A lysine projects from a helix in the middle of the site, offering a partner both a long hydrocarbon stem and a charged tip. It belongs to a guanylate cyclase domain-containing protein from Flavobacteriales, here the target of a 64-residue minibinder with three helices. Every structure and binding effect described is computed, not measured.

Target sequence: MANLEQIKTLNLKYNKASAFTRSFITFSINESLDSKNIELSIQNKINSLGTNFVQYFDDGKDADVALLFIDICDFSSKNSHLNGKQISAFFDEYYDLVIPIIYEFGGEIDKIIGDGIICLFGQPFLNKSINECILEADKCAKKIIVETKKKDKFKSKIAFHFGKINYFRNKSAFYNELTIVGKPLTELFRLESISENEKINYFVKYSYINNWNASLNQNTVLWSLEDIKPITTDLKGVDYKYTQTNKYYI

Starting binder: ETVFEVAREILEFMEVALELAERQGKEDVARMLRRMIEYAKRARNPASFLYRIVEFLRRYRASQ

Predicted complex (target, then binder):
């Protein structure tokens, strides 16, 4: 009787909880709570991501990923009058708009730097080929530009890149975080520094033949790849000679 | 399932398990869960959250 009444009470309280949590509630009524049962439950849930998820970080594995650097256009000049509390509320609204779109397309956030969001599409977070990850990142970038265009204060620019990165775990006393490293990340920061407002921005290899990004707009009339431009600034650590932009025509 | 969905569900699970452990007077379990939640919530993304939980459980198991 007490066991049944306890189940009913807990089910009413947690009726919106995941099936994972609800199954544990039922288990905990019939079995003594101990750390071993909790550990096993958590481990089994993490294992649903595949046995390689943890190993990617333990082993410092590399992965081919698509990368986005998402920025608010003209943030500093438009918002210099805001105090710290107003800036925090502004960013919370921006994050509530943009972050769900990143997760919709299978992206994972690497870091947030003020108005800038860096995210990636690839293993172990998105189990797809690099070409498929590029396509998901493209859909993500396009949706972000369109949705942020609806509010002048949130108009965005995006640097879009890809390449091989490595995972590792920082163990410094002062910085203890999972992070990524690699030349593509450095290149992404350089691309962002020359990125054009309200566009998706790319490095490209050629000025006169199709580049890797030529097919991105095959099924839309509202997006157009603009003319390829030479890079005219000194970008440290960058071998690319050209950029190209993708523009939303509305 | 995505990493974000798994992380969200595990956080939910740990918070519910903590409440149940407190109601049952399982203070050792409650203390473990409080420490694990605190450590994992310092993470800045869901993948880091999950990896912090793995790290915590490894150290906890080694200390037993």
């Amino acid at each position: 009787m007490a066991n049944l009444e306890q189940i009913k009470t807990l089910n009413l309280k947690y009726n919106k909880a995941s099936a994972f949590t609800r199954s544990f509630i039922t288990f905990s009524i019939n079995e003594s709570l101990d750390s071993k049962n909790i550990e096993l439950s958590i481990q089994n849930k993490i294992n649903s991501l595949g046995t390689n998820f943890v190993q990617y970080f333990d082993d410092g594995k590399d992965a081919d990923v698509a990368l986005l650097f998402i920025d608010i256009c003209d943030f500093s000049s438009k918002n210099s009058h805001l105090n710290g509390k107003q800036i925090s509320a502004f960013f919370d609204e921006y994050y509530d708009l943009v972050i769900p779109i990143i997760y919709e397309f299978g992206g994972e956030i690497d870091k947030i730097i003020g108005d800038g969001i860096i995210c990636l599409f690839g293993q172990p977070f998105l189990n797809k080929s690099i070409n498929e990850c590029i396509l998901e990142a493209d859909k993500c970038a396009k949706k972000i530009i369109v949705e942020t265009k609806k509010k002048d204060k949130f108009k965005s620019k995006i640097a879009f890149h890809f390449g091989k990165i490595n995972y590792f775990r920082n163990k410094s006393a002062f910085y203890n975080e999972l992070t990524i490293v690699g030349k593509p990340l450095t290149e992404l920061f350089r691309l962002e520094s020359i990125s054009e407002n309200e566009k998706i921005n790319y490095f490209v290899k050629y000025s006169y033949i199709n580049n890797w990004n030529a097919s991105l707009n095959q099924n839309t009339v509202l997006w157009s790849l603009e003319d390829i431009k030479p890079i005219t600034t000194d970008l440290k650590g960058v071998d690319y000679k050209y950029t190209q932009t993708n523009k939303y025509y509305i | 399932e995505t990493v974000f969905e798994v992380a969200r569900e595990i956080l939910e699970f740990m918070e519910v398990a903590l409440e149940l452990a407190e109601r049952q007077g399982k203070e050792d379990v409650a203390r473990m869960l409080r420490r694990m939640i605190e450590y994992a919530k310092r993470a800045r993304n869901p993948a880091s959250f999950l990896y912090r939980i793995v790290e915590f459980l490894r150290r906890y198991r080694a200390s037993q």

The lysine is target K45, and the binder's first helix runs past it, settling F13 among target F20, F24, I38 and I42. The second helix grazes the target near I38, while the third reaches target E39, D58 and R169. Each round edits the template, meaning the best design so far.

Round 1 combines V3A and F4H, and the pair is expected to help. Valine touches target L49, F53 and F125; the smaller alanine keeps only F125 but forms a backbone-to-backbone hydrogen bond with it. Histidine takes over the phenylalanine's contact with target Y103, and binder T2 meets target G106. A closer backbone approach may be the benefit, though neither edit is isolated. Both enter the template.

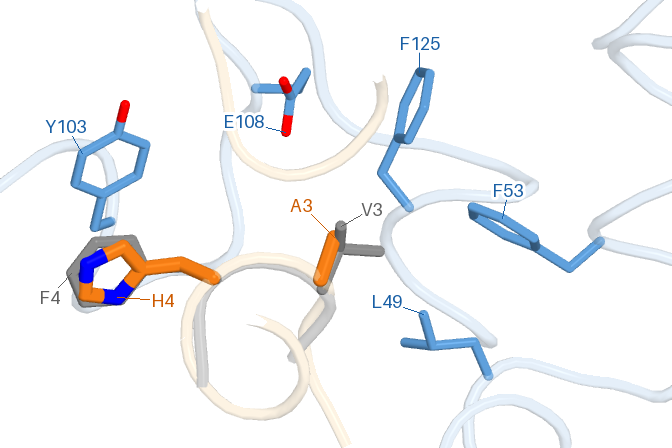
V3A and F4H near target L49, F53, Y103 and F125, with old side chains gray, new ones orange and target residues blue. In every panel, a dashed line is a polar contact in that particular model; only those that persist from model to model count as bonds in the text.

With A3P in round 2, the design is predicted to bind more tightly. Proline has no amide hydrogen, and the backbone bond to target F125 disappears, but its ring rests against target L49, F53 and F125. Proline is often comfortable at the start of a helix, and the recovered nonpolar contact plausibly outweighs the lost bond. P3 is kept.

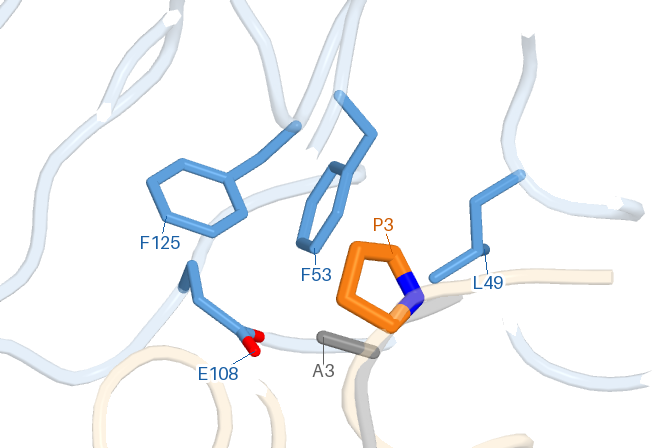
A3P beside target L49, F53 and F125.

Round 3 tries P3R, which is expected to hurt. Arginine still reaches target L49 and F125 and adds a salt bridge to target E108, but it leaves target F53, and binder P46 loses touch with E108. A flexible, charged chain seems a poor exchange for a compact ring in this nonpolar corner. The template retains proline.

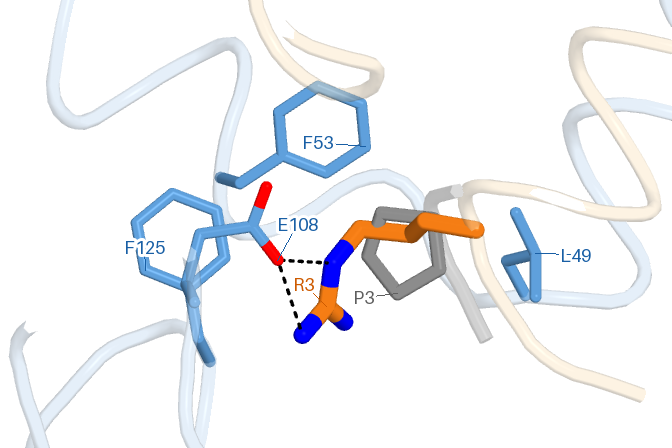
P3R with target L49, F53, E108 and F125.

R58Q, in round 4, is predicted to be severely damaging. The arginine, on the third helix, forms a salt bridge with target D58, whereas the shorter, neutral glutamine finds no lasting partner. No other contact changes, so the ion pair is the likely source of the difference. R58 stays.

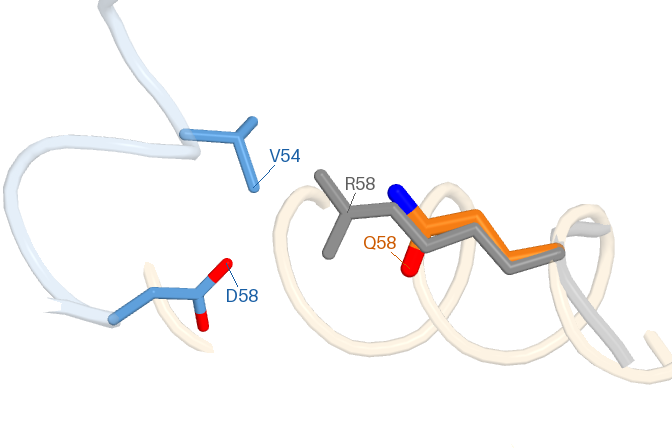
R58Q near target V54 and D58.

Round 5 brings together H4Y, P46K and Y51K, and the result is predicted to bind much more weakly. Binder Y4 still meets target Y103, while K46 touches that tyrosine and bonds through its backbone to target E108. Binder Y51 lies against target V54, F57, D58 and R169 and hydrogen-bonds to D58; lysine there keeps only F57. Losing the ring is the likeliest cause, although the edits cannot be separated. None is kept.

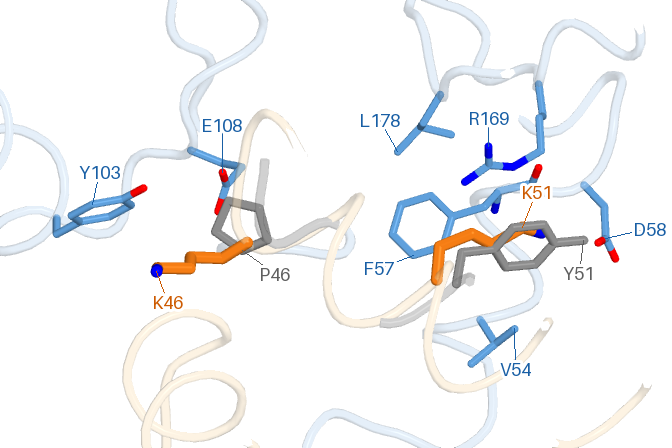
Y51K and P46K among target V54, F57, D58, Y103, E108 and R169.

In round 6, R44K is predicted to be tolerated. This loop arginine hydrogen-bonds to target Y175 and leans on target E177, while lysine only brushes E177. Those contacts appear to add little, at least while the positive charge remains. The template is unchanged.

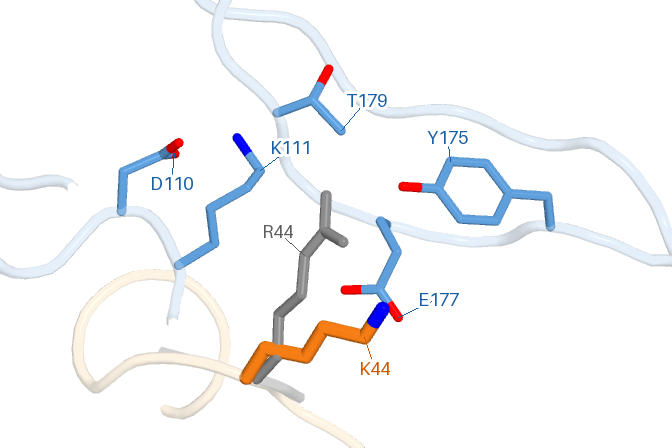
R44K near target Y175 and E177.

E9Y, K26E and L50Q make up round 7 and are expected to hurt badly. Tyrosine gives up the salt bridge to target K45 and reaches target T21 and I25. The binder shifts on the site, its E12 trading hydrogen bonds with target T21 and the S18 backbone for a salt bridge to target R22. Position 26 loses its hydrogen bond to target S32, and Q50 sets a polar amide against target I46 and F53. Any of these could contribute, and all are discarded.

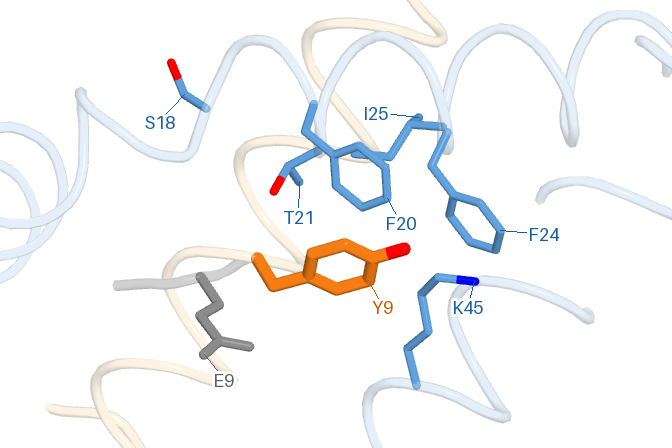
E9Y with target S18, T21, I25 and K45.

Round 8 tests E9Q alone, with essentially no change in predicted binding. Glutamine lies against target S18 and K45 as glutamate does, and a hydrogen bond to K45 replaces the salt bridge. The charge therefore seems dispensable when shape and a polar link are preserved. The template keeps E9.

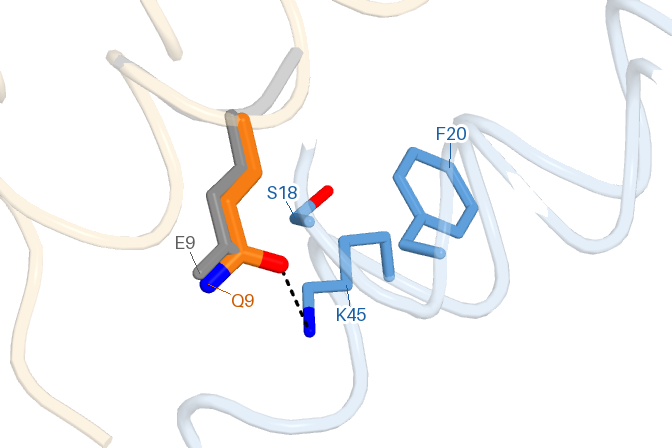
E9Q beside target S18, F20 and K45.

The edit in round 9, R52K, is also predicted to be neutral. Lysine reproduces both the salt bridge to target E177 and the hydrogen bond to the backbone of target N176, without the arginine's close approach to the positive target R169. Either cation apparently serves, and R52 remains.

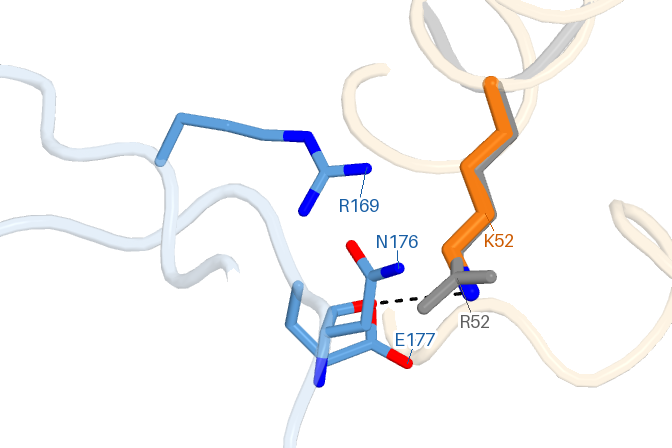
R52K with target R169, N176 and E177.

Round 10 makes V6I, E15R and N45Q, giving a design predicted to bind more weakly. Isoleucine keeps the valine's contacts with target K45 and L49, and position 15 has no stable partner either way. Q45 still bonds to the backbone of target D110 but no longer lies against target I109. Nearby, binder P3 loses target F53 and binder P46 loses target E108. The larger side chains may loosen the local fit, and the set is dropped.

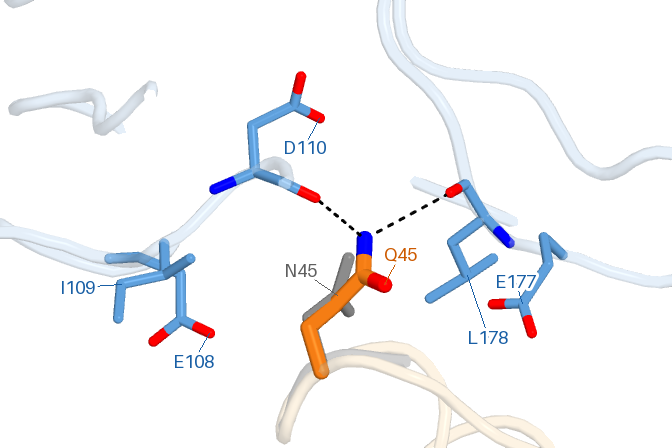
N45Q near target E108, I109 and D110.

Y51W, in round 11, is expected to hurt. Tryptophan touches target R169 and N176 but abandons target V54, F57 and D58, including the hydrogen bond to D58. An aromatic ring alone is apparently not enough: the tyrosine's size and hydroxyl seem to match this spot. Y51 is retained.

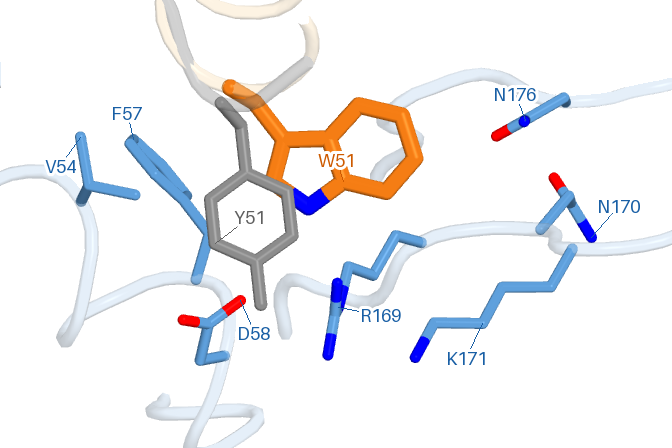
Y51W among target V54, F57, D58, R169 and N176.

Round 12 introduces V6Y, I10M and A21L, together predicted to be strongly damaging. Y6 adds a hydrogen bond to the backbone of target S48, M10 keeps the isoleucine's partners, and L21 reaches target L33 and I38. However, binder P3 parts from target L49 and F53, and binder F13 from target I38. Added bulk along the first helix may displace side chains that already fit. The template stands.

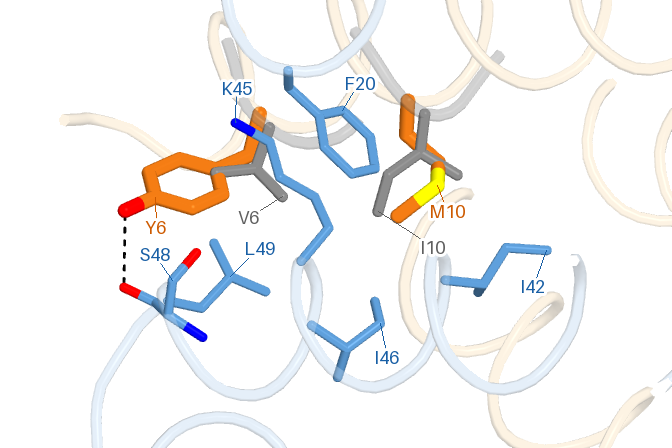
V6Y and I10M against target I42, K45, I46, S48 and L49.

In round 13, A47G is predicted to be advantageous. Removing the methyl group sacrifices contact with target F57 and F125, but the backbone now hydrogen-bonds to target E108, and binder R44 gains a salt bridge to target E177. Amides in the first turn of a helix are free to bind a carboxylate, and glycine may let this one get near enough. G47 joins the template.

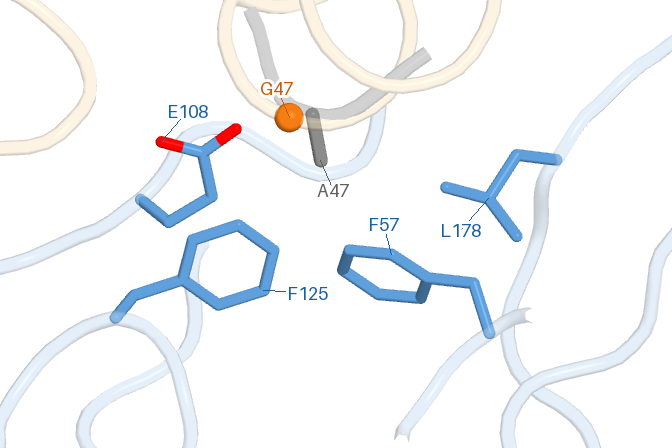
A47G with target F57, E108 and F125.

Round 14 applies L33V, Y39F and N45D, and the design is predicted to bind far more weakly. V33 still touches target I38, while F39 lacks the hydroxyl that bonds to target R169. D45 loses the asparagine's hydrogen bonds to the backbone of target I109 and D110 and places a negative charge near target E108 and E177. Repulsion is a plausible explanation, though it is not tested alone. The edits are set aside.

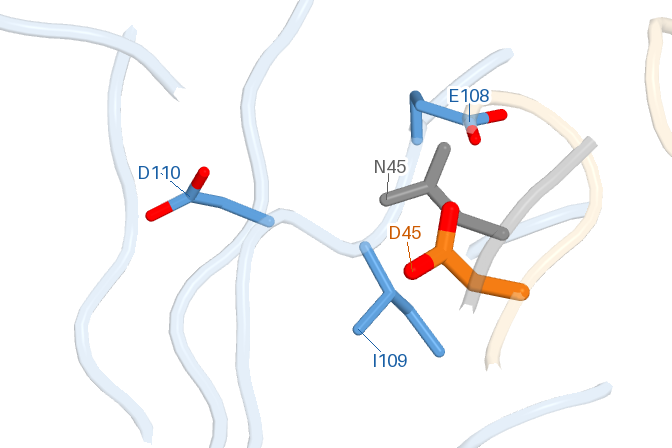
N45D beside target E108, I109 and D110.

E19I and Y39L, paired in round 15, are expected to hurt. Isoleucine touches target L10 and K13 but cannot replace the glutamate's salt bridge to K13 or its hydrogen bond to target Y14. L39 loses the link to target R169. Binder E15 picks up a salt bridge to K13, apparently without making up the loss. Neither edit is adopted.

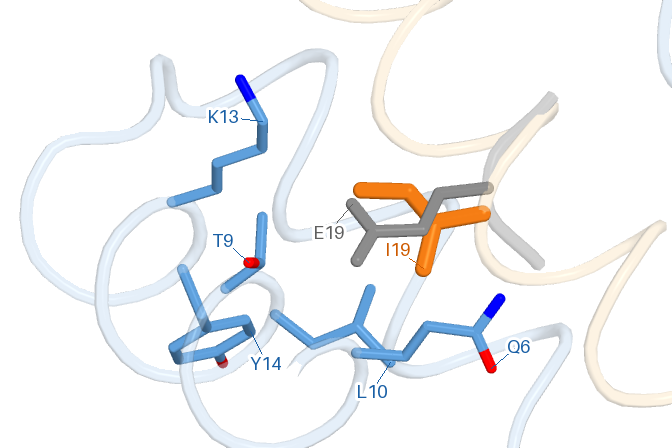
E19I near target L10, K13 and Y14.

Round 16 makes R23A, which is predicted to be tolerated. The arginine's contact with target Q6 vanishes, and binder A17 and L20 slip away from target F24, at no clear cost. The long side chain at this end of the helix seems optional, but with nothing gained the template keeps it.

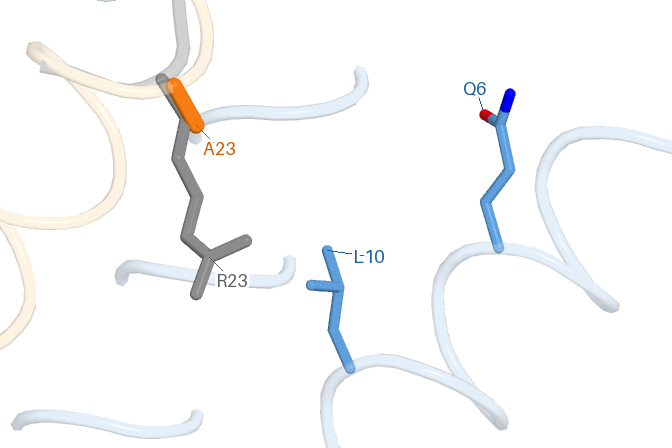
R23A near target Q6 and L10.

For round 17 the edits are E9M, K26S and E55K, and they are expected to hurt greatly. Methionine stays against target S18 and K45 but offers no polar link, and S26 loses the hydrogen bond to target S32. Reversing the charge at position 55 exchanges a salt bridge with target R169 for a hydrogen bond to target N176, and binder Y39 and Y51 lose R169 too. That disruption may matter most, but the blame cannot be divided. None is carried forward.

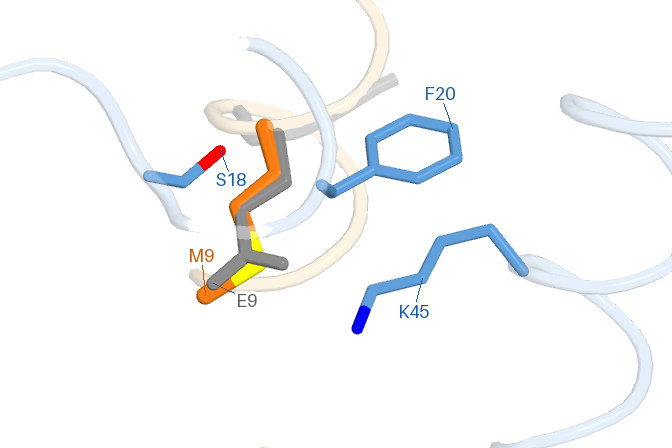
E9M beside target S18, F20 and K45.

Round 18 combines E1Q, P3A and P46A, and the design is predicted to bind more tightly. Where E1 only skims target L49, Q1 hydrogen-bonds to target K45. A3 gives up target L49 and F53 and restores the backbone bond to target F125. A46, which has the amide hydrogen that proline lacks, turns a simple contact with target E108 into a backbone hydrogen bond, and binder N45 bonds to E108 as well. Binder Y39 loses target R169, and binder R44 its salt bridge. Since proline is favored over alanine in round 2, the gain probably comes from the other edits or from the combination. All three are kept.

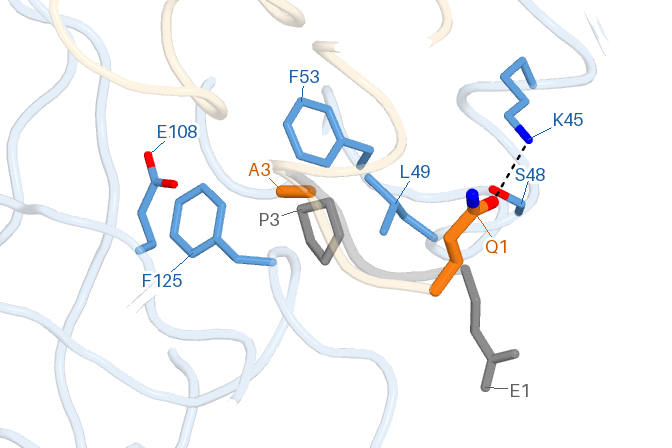
P3A and E1Q with target K45, L49, F53 and F125.

This design is the best overall. It differs from the start by E1Q, V3A, F4H, P46A and A47G, and is predicted to bind far more tightly, with a confidently modelled interface.

Final binder: QTAHEVAREILEFMEVALELAERQGKEDVARMLRRMIEYAKRARNAGSFLYRIVEFLRRYRASQ

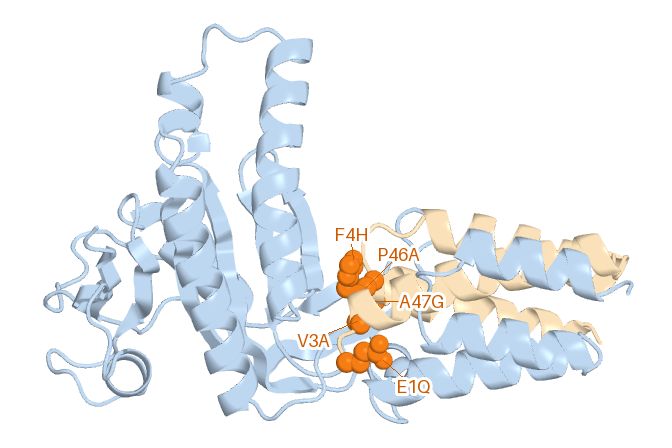
The whole final complex, with the target pale blue, the binder pale orange and side chains that differ from the start as orange spheres.

The predictions favor a binder with a closely fitted nonpolar core and specific polar partners around it. In the modelled core, binder V6, I10, F13, V16, L20 and L50 cover a surface that includes target F20, F24, I42, I46, L49 and F53, although none of these binder positions is tested alone. The clearest preferences are on the third helix: tyrosine at 51 and the positive arginine at 58, both engaging target D58. At the start of that helix, the favored arrangement is N45 followed by small residues whose backbone amides can reach target E108. Binder position 3 suits a compact side chain against target F125, and position 9 takes glutamate or glutamine against target K45. Grouped edits suggest, less firmly, keeping binder E19, K26 and E55 for target K13, S32 and R169, respectively.

There is latitude for lysine at binder positions 44 and 52 and for alanine at 23. The predictions argue against arginine at 3, tryptophan at 51 and glutamine at 58. On the evidence of combined edits, they also discourage extra bulk on the buried face of the first helix, a polar residue at 50, an acid beside target E108 and a positive charge facing target R169.